# Substitutions in a minibinder against a Trichomonas vaginalis CH domain protein

The target was a calponin-homology (CH) domain-containing protein from Trichomonas vaginalis.

Target sequence: MKSVFTQDELIDLYGWIDTIPLSRKKRNLARDFSDAVLMAEVVNHFYPKSVDLFNYQQGLRVDTKIYNWTYLNEKVLKKLHFPLDTQTITELANSTPGTIERVLWNFRDLVDCKPEENEKPYFIDSDSDLDRDPVEQYTESQSFQDRKLLEQKIAECEEHEEYISLLENKIEKLEQLIKLKDAKIAKLTRQLEKRQ

Starting binder sequence: DEAYEEMLRAYERFLRAAERFLNADDDDKEDAFDELESAAIYFANIFIDNFDDDDLLDEFFDIFYEYDREYDAFLERKRRRRQ

In silico complex, binder last:
């Protein structure tokens, strides 16, 4: 059983996971898979008749996460000959680093030994971009060259305005996240005053 | 920015649910915690979709887990009273 991964193996695993449509973004696998909901979706992708996704609700409490993993194990994974032991379930629910990668790696090995039912090749069309209209230009006067320079400066201004807008949005998001931190402090202070 | 405004509304919902949980009587504690967890999940999903800052997300989860520890203590006190 694989328990240590090289960087290349992790990149390969993450690339495989990215091919599977999941309901939530994957930022930190140990955290994001800890409630078993995404794992149930992975299993459903390859074995759609074996999983009822309605039974798996997102949860933050460790007890809820353990329940979800146990339910998935008992109702689905054992029947696929992929049982998880209690220690592994506890590690997954507690977001233990490395455990979900091990589980997903071994699950990929299971799936690769069986034909996939819904796999179809996708052909991604590439657009041809050769259809351009030439811009008519007058080159007879200094006034025309001044207009070309003005158009250049306008395009630069539009590019700068777009970049300024991105920076302003980032600054606003950072200020509001500071407010989230200040709200935590205020809430805890009020709790301490009440508990006097 | 609509995503940012929704995130702020979700955080405010979480803070209101936390206040309700802290103030709830024993009979209401379980329902108050269920709303608190639901609000936390909703905020976390919006944050994950729109912000690339795992450190701030972990700080939010630290806040939630402080309330979760209080709820565990409540459940333990309730269990002992029944024995």
């Amino acid at each position: 059983m694989k328990s240590v991964f090289t960087q290349d193996e992790l990149i390969d695993l993450y690339g495989w996971i990215d091919t599977i449509p999941l309901s939530r973004k994957k930022r930190n696998l140990a955290r994001d898979f800890s409630d078993a909901v995404l794992m149930a979706e992975v299993v459903n992708h390859f074995y759609p008749k074996s999983v009822d996704l309605f039974n798996y609700q997102q949860g933050l409490r460790v007890d809820t996460k353990i329940y979800n993993w146990t339910y998935l194990n008992e109702k689905v994974l054992k029947k696929l000959h992929f049982p998880l032991d209690t220690q592994t379930i506890t590690e997954l629910a507690n977001s233990t680093p490395g455990t979900i990668e091990r589980v997903l790696w071994n699950f990929r090995d299971l799936v690769d030994c069986k034909p996939e039912e819904n796999e179809k090749p996708y052909f991604i069309d590439s657009d041809s971009d050769l259809d351009r209209d030439p811009v008519e230009q007058y080159t007879e006067s200094q006034s025309f060259q001044d207009r070309k320079l003005l158009e250049q400066k306008i395009a630069e201004c539009e590019e700068h305005e777009e970049y300024i807008s991105l920076l302003e949005n980032k600054i606003e998001k950072l200020e509001q996240l500071i407010k989230l931190k200040d709200a935590k402090i205020a809430k805890l202070t009020r709790q301490l005053e009440k508990r006097q | 920015d609509e995503a940012y405004e929704e995130m702020l509304r979700a955080y405010e919902r979480f803070l209101r649910a936390a206040e309700r949980f802290l103030n709830a009587d024993d009979d209401d504690k379980e329902d108050a915690f269920d709303e608190l967890e639901s609000a936390a999940i909703y905020f976390a999903n919006i944050f994950i979709d729109n912000f690339d800052d795992d450190d701030l997300l972990d700080e939010f989860f630290d806040i939630f887990y402080e309330y979760d520890r209080e709820y565990d203590a409540f459940l333990e006190r309730k269990r002992r009273r029944r024995q």

All structures and all changes in binding described here were computed predictions, and none was checked by experiment.

## Trial 1: I48R

The first substitution, I48R, replaced an isoleucine in binder helix 2 whose backbone hydrogen-bonded to target R27. The variant ranked about level with the starting design, which remained the baseline. R48 kept that bond, packed against target K25 and R27, and formed a salt bridge with D32. It also lay near the target's positively charged R24 and R31, so repulsion may have offset the gains.

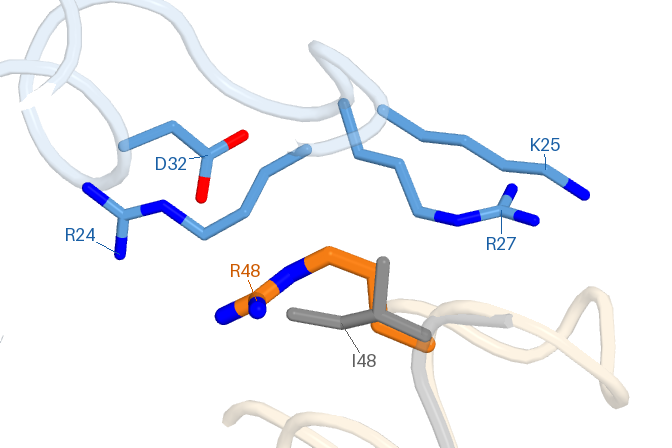
I48R, with the old side chain in gray, the new one in orange, and target R24, K25, R27 and D32 in blue. In every panel, a dashed line is a polar contact in that particular model; a bond that most other predictions lack is treated as absent in the text.

## Trial 2: F64M

In binder helix 3, F64 rested against target L60. Substituting methionine was predicted to destabilize the complex severely. No reliable binding arrangement emerged, leaving no new contacts to inspect. A flexible chain may have been a poor replacement for the broad, rigid ring, even though both are hydrophobic.

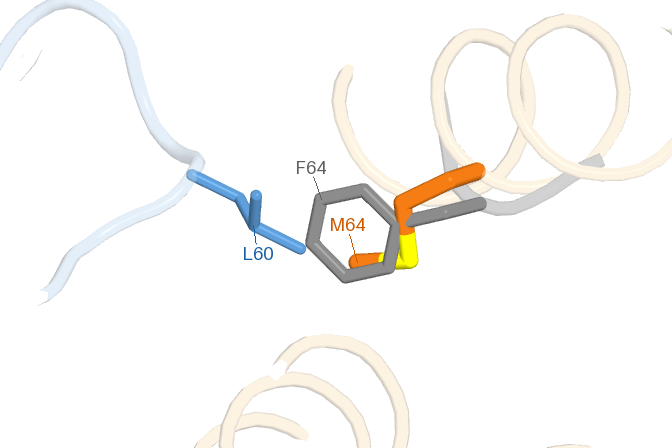
F64M overlaid on the baseline pose, beside target L60.

## Trial 3: F64Y

F64Y added a hydroxyl to the same ring that lay on target L60. This design ranked better and became the baseline. Y64 still contacted L60, while the binder shifted and its Y65 gained a hydrogen bond to target K65. Together with the methionine result, this suggested that the site favored an aromatic ring. The hydroxyl had no evident partner, so its benefit may have been indirect.

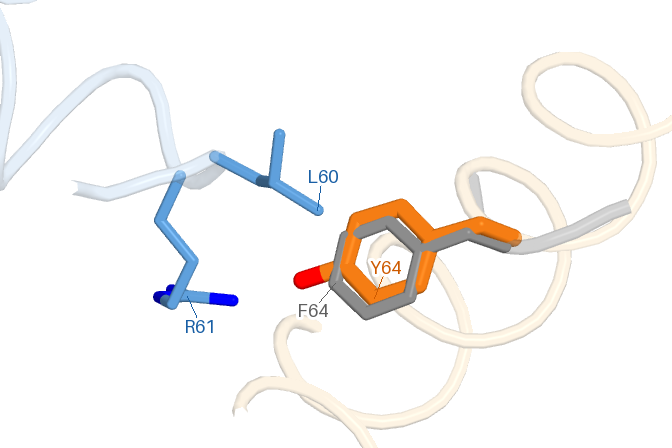
F64Y with target L60 and R61.

## Trial 4: I48Y and F61D

I48Y changed the binder residue whose backbone bonded to target R27, and F61D replaced a helix 3 ring that touched target R31 and L60. The pair ranked far worse than the baseline, and the binder could not be placed with confidence. Putting a carboxylate beside a leucine may have been costly, but the bulkier Y48 could also have been responsible.

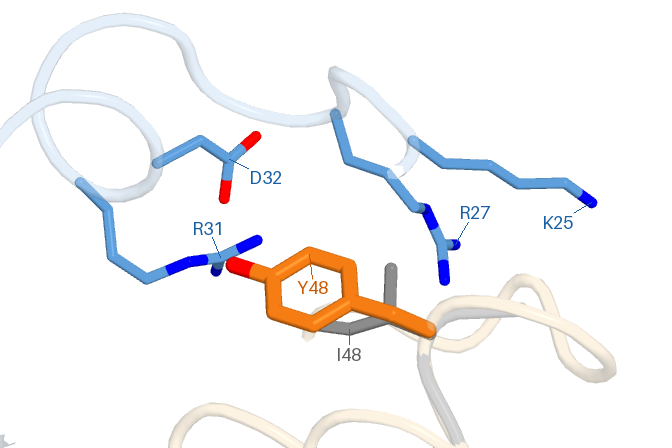
I48Y overlaid on the baseline pose, with target K25, R27, R31 and D32.

## Trial 5: F61M and L75K

F61M altered the same contact with target R31 and L60, while L75K replaced a helix 3 leucine that only grazed target R61. A large destabilization of the complex was predicted, with no dependable pose. Both variants lacking a ring at binder position 61 had now fared badly, hinting that it mattered, although neither isolated the change.

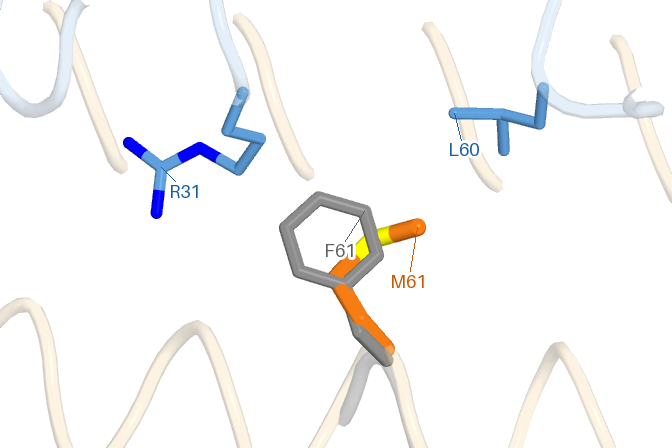
F61M overlaid on the baseline pose, with target R31 and L60.

## Trial 6: D72T

Binder D72, in helix 3, formed a salt bridge with target R61, and D72T removed its charge. The ranking hardly moved, and the substitution was not kept. T72 hydrogen-bonded to R61 in a shifted pose. A neutral polar contact apparently sufficed, perhaps because binder D68 still supplied a negative charge to that arginine.

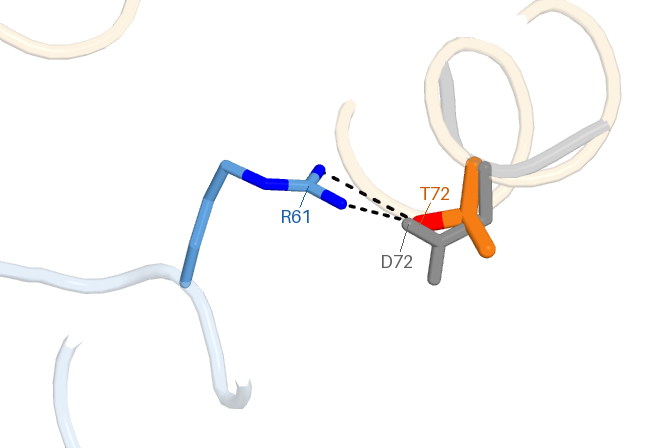
D72T beside target R61.

## Trial 7: D49E and F61Y

D49E lengthened a helix 2 residue whose backbone bonded to target K25, and F61Y added a hydroxyl to the ring contacting target R31 and L60. Together they were predicted to stabilize the complex, and both joined F64Y in the baseline. E49 kept the backbone bond, and Y61 lay against R31 but no longer L60. Tyrosine can pack well along arginine, but these contacts did not explain the gain or reveal which substitution produced it.

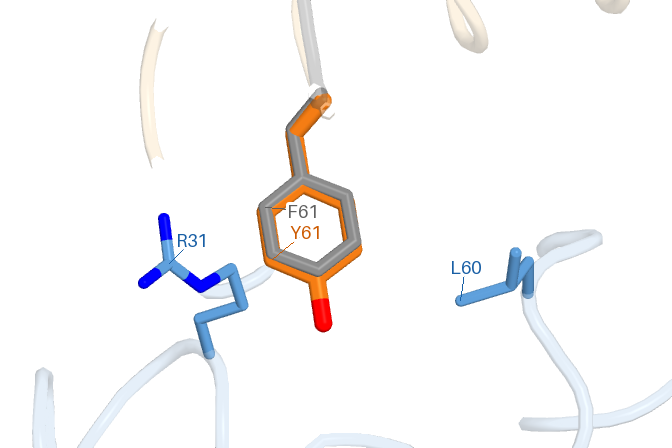
F61Y with target R31 and L60.

## Trial 8: I41M

I41M exchanged a branched helix 2 side chain, seated against target Q58 and L60, for a longer, unbranched one. The variant ranked worse. M41 reached both residues and also target G59, so touching more of the loop did not ensure a better fit. The cost of ordering a flexible side chain, or the accompanying shift in pose, may have outweighed the added contact.

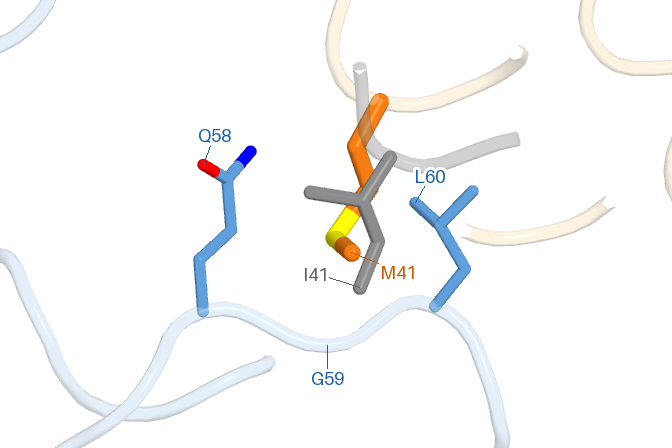
I41M with target Q58, G59 and L60.

## Trial 9: Y4D

Binder Y4, in helix 1, had no consistent contact with the target. Y4D left the predicted stability essentially unchanged, and the baseline stood. In the shifted pose, D4 touched target K173 and binder E59 formed a salt bridge with target K181. These contacts lay outside the main site and seemed to add little.

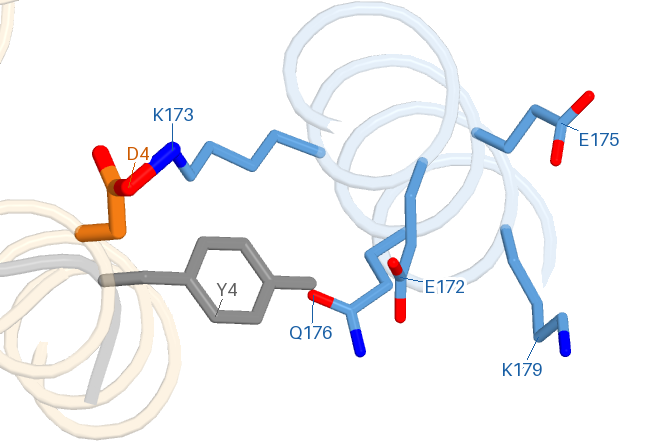
Y4D with target E172, K173, E175, Q176 and K179.

## Trial 10: Y67K

Y67K put a positive charge in helix 3, in place of a tyrosine with no persistent target partner. It ranked far below the baseline. K67 hydrogen-bonded to target Q176, and binder helix 1 picked up contacts with target K187, Q191 and K194. However, binder E37 lost its bond to the backbone of target L60, and binder I48 stopped packing against target R27. The shift appeared to trade central contacts for less useful ones.

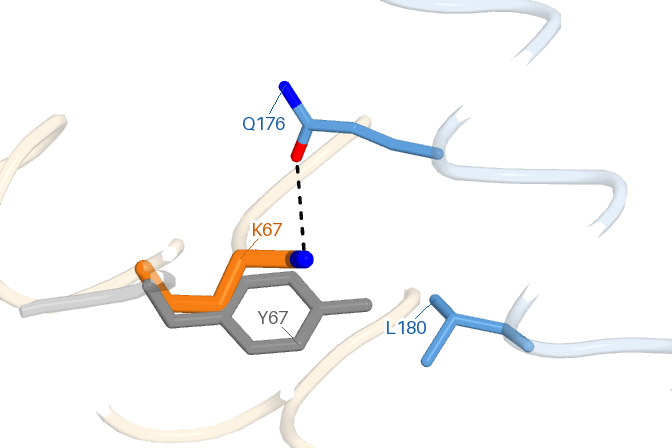
Y67K with target Q176 and L180.

## Trial 11: D72P

D72P replaced the helix 3 aspartate paired with target R61 and was predicted to destabilize the complex greatly. P72 made no lasting target contact. Binder D68 and Y71 also lost hold of R61, which instead formed salt bridges with binder D34 and E37. Because threonine had been tolerated here, the likely cause was proline's distortion of the helix rather than the missing charge.

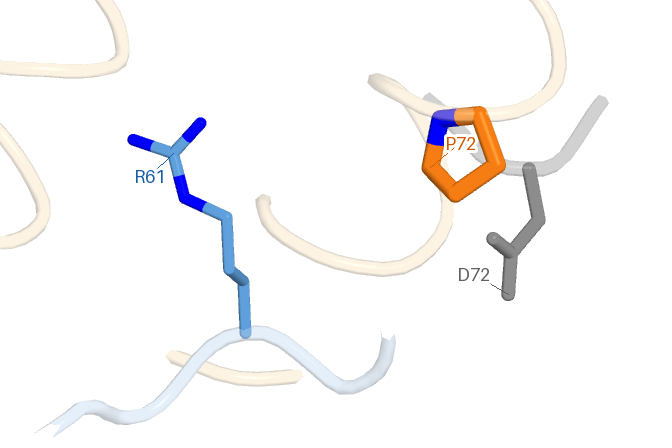
D72P with target R61.

## Trial 12: M7K and L8E

M7K and L8E introduced charges at two hydrophobic helix 1 positions, neither in regular contact with the target. The design ranked far worse and yielded no trustworthy pose. The original residues may have helped the binder's helices pack together, but no contacts were available to support that explanation.

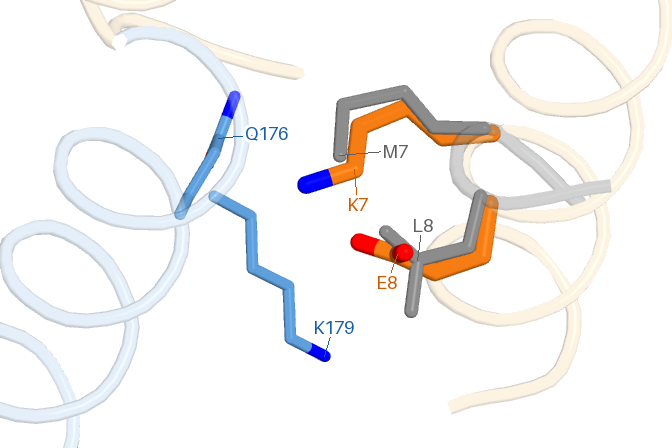
M7K and L8E overlaid on the baseline pose, with target Q176 and K179.

## Trial 13: L56A

L56A shortened a helix 3 leucine that had touched target L177 in the starting design but had no steady partner in the baseline. The result was a near tie, so leucine stayed. A56 likewise made no sustained contact, suggesting that this position contributed little to the interface.

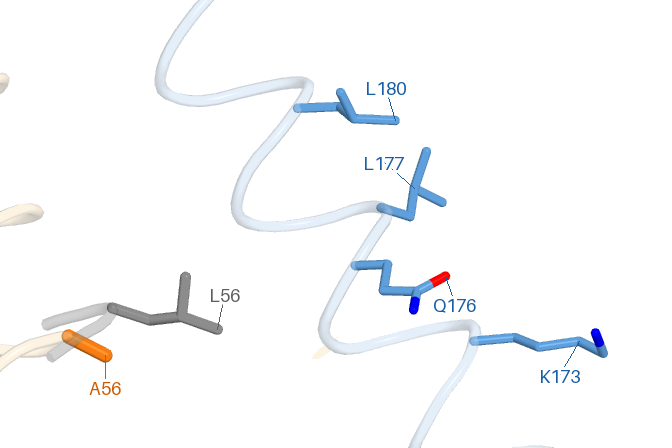
L56A with target K173, Q176, L177 and L180.

## Trial 14: I41M and I48R

This trial combined I41M and I48R in helix 2. In the baseline, I41 contacted target Q58 and L60, while I48 lay against target K25 and R27. The combination ranked about the same and was not adopted. Both new residues kept those partners, and R48 retained the backbone bond to R27 while reaching target R24 despite their like charges. Binder E49 and D54 gained contacts with target K25 and R27, respectively. Closer engagement of this loop may have offset the penalty seen with I41M alone.

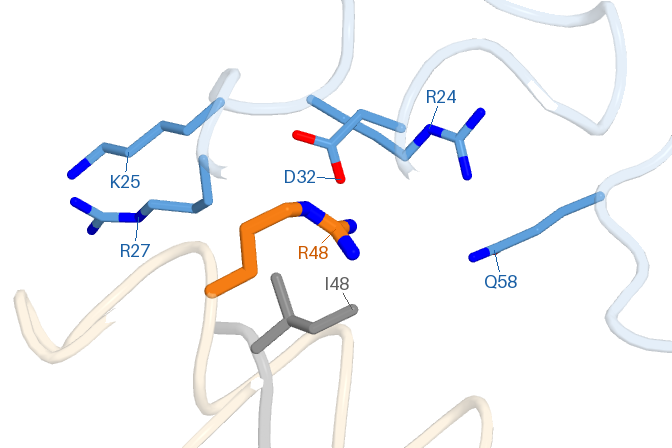
I48R with target R24, K25, R27, D32 and Q58.

## Trial 15: M7K and I41M

Here I41M, at the contact with target Q58 and L60, was paired with M7K, at a helix 1 position without a steady target partner. The prediction was a strongly destabilized complex, with no well-defined pose. Since I41M alone had cost less, M7K probably added to the damage, possibly by disturbing the binder's fold.

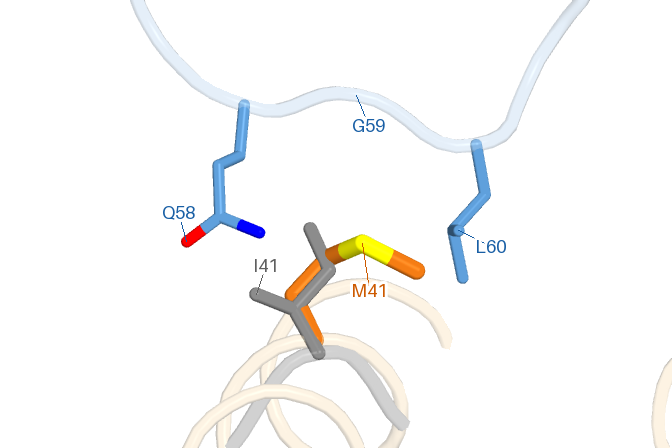
I41M overlaid on the baseline pose, with target Q58, G59 and L60.

## Trial 16: Y4S and L56Q

Y4S in helix 1 and L56Q in helix 3 replaced residues that did not consistently touch the target. The design ranked neither clearly better nor worse, and the baseline was retained. S4 found no stable partner, while Q56 rested against target K187. Both positions again appeared tolerant, probably because they lay outside the main interface.

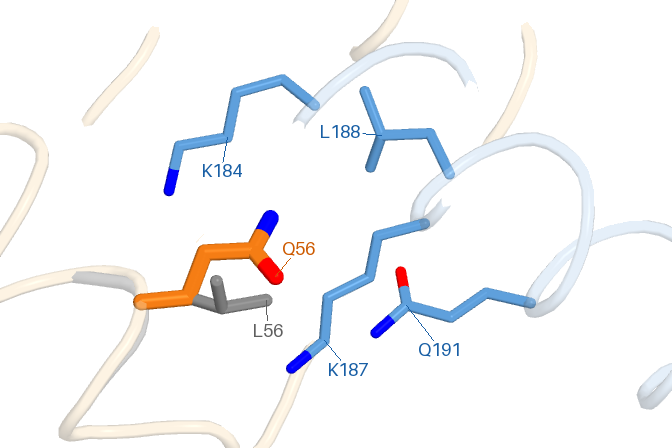
L56Q with target K184, K187, L188 and Q191.

## Trial 17: Y4E

Y4E placed glutamate at the same largely unengaged helix 1 position. Predicted stability stayed about where it was, and tyrosine was kept. E4 only brushed target K170. The similar results with aspartate, serine and glutamate implied that the complex depended little on this side chain.

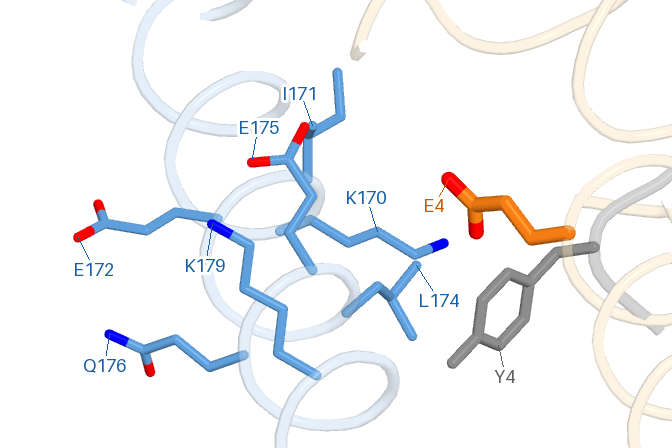
Y4E with target K170, I171, E172, L174, E175, Q176 and K179.

## Trial 18: I63W and D72E

In helix 3, I63W enlarged a residue with no settled target contact, and D72E lengthened an acid paired with target R61. The variant ranked far worse. W63 packed against target K184 and K187. E72 kept the salt bridge but approached the negatively charged target D63, and binder D68 lost its own bridge to R61. Disruption around R61 was a plausible cause, though the tryptophan's effect could not be separated from it.

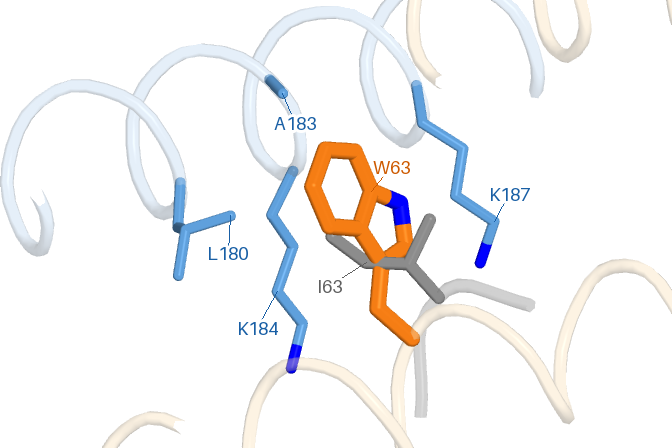
I63W with target L180, A183, K184 and K187.

## The final design and what the target favored

The best design came from trial 7. It carried D49E, F61Y and F64Y, ranked far better than the start, and had a confidently predicted interface.

Final binder sequence: DEAYEEMLRAYERFLRAAERFLNADDDDKEDAFDELESAAIYFANIFIENFDDDDLLDEFYDIYYEYDREYDAFLERKRRRRQ

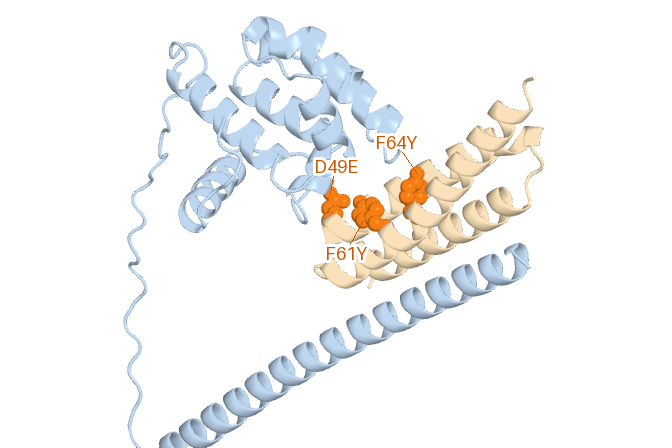
The final complex, with the target in pale blue, the binder in pale orange, and the side chains changed by D49E, F61Y and F64Y as orange spheres.

The predictions favored a binder whose helices 2 and 3 engaged two patches on the target. At the basic patch, binder D52 and D54 formed salt bridges with target R27, while binder D58 and Y61 offered target R31 an acid and an aromatic ring. The backbones of binder I48 and F51 hydrogen-bonded to R27, and that of E49 to target K25.

At the target loop from Q58 to R61, the preferred design combined hydrophobic packing with polar anchors. Branched I41 and aromatic Y64 of the binder covered L60, binder E37 bonded to the loop's backbone, and binder N45 bonded to Q58. Target R61 was held by the binder's F33 and Y71 rings and its D68 and D72 acids, although threonine also served at position 72.

The predictions argued against proline at binder position 72, lysine at 67, and methionine at 64 or, on its own, at 41. Less directly, paired substitutions argued for keeping a ring at 61 and a hydrophobic residue at 7. Positions 4 and 56 tolerated every replacement tried, and new contacts with the target's C-terminal region brought no predicted improvement.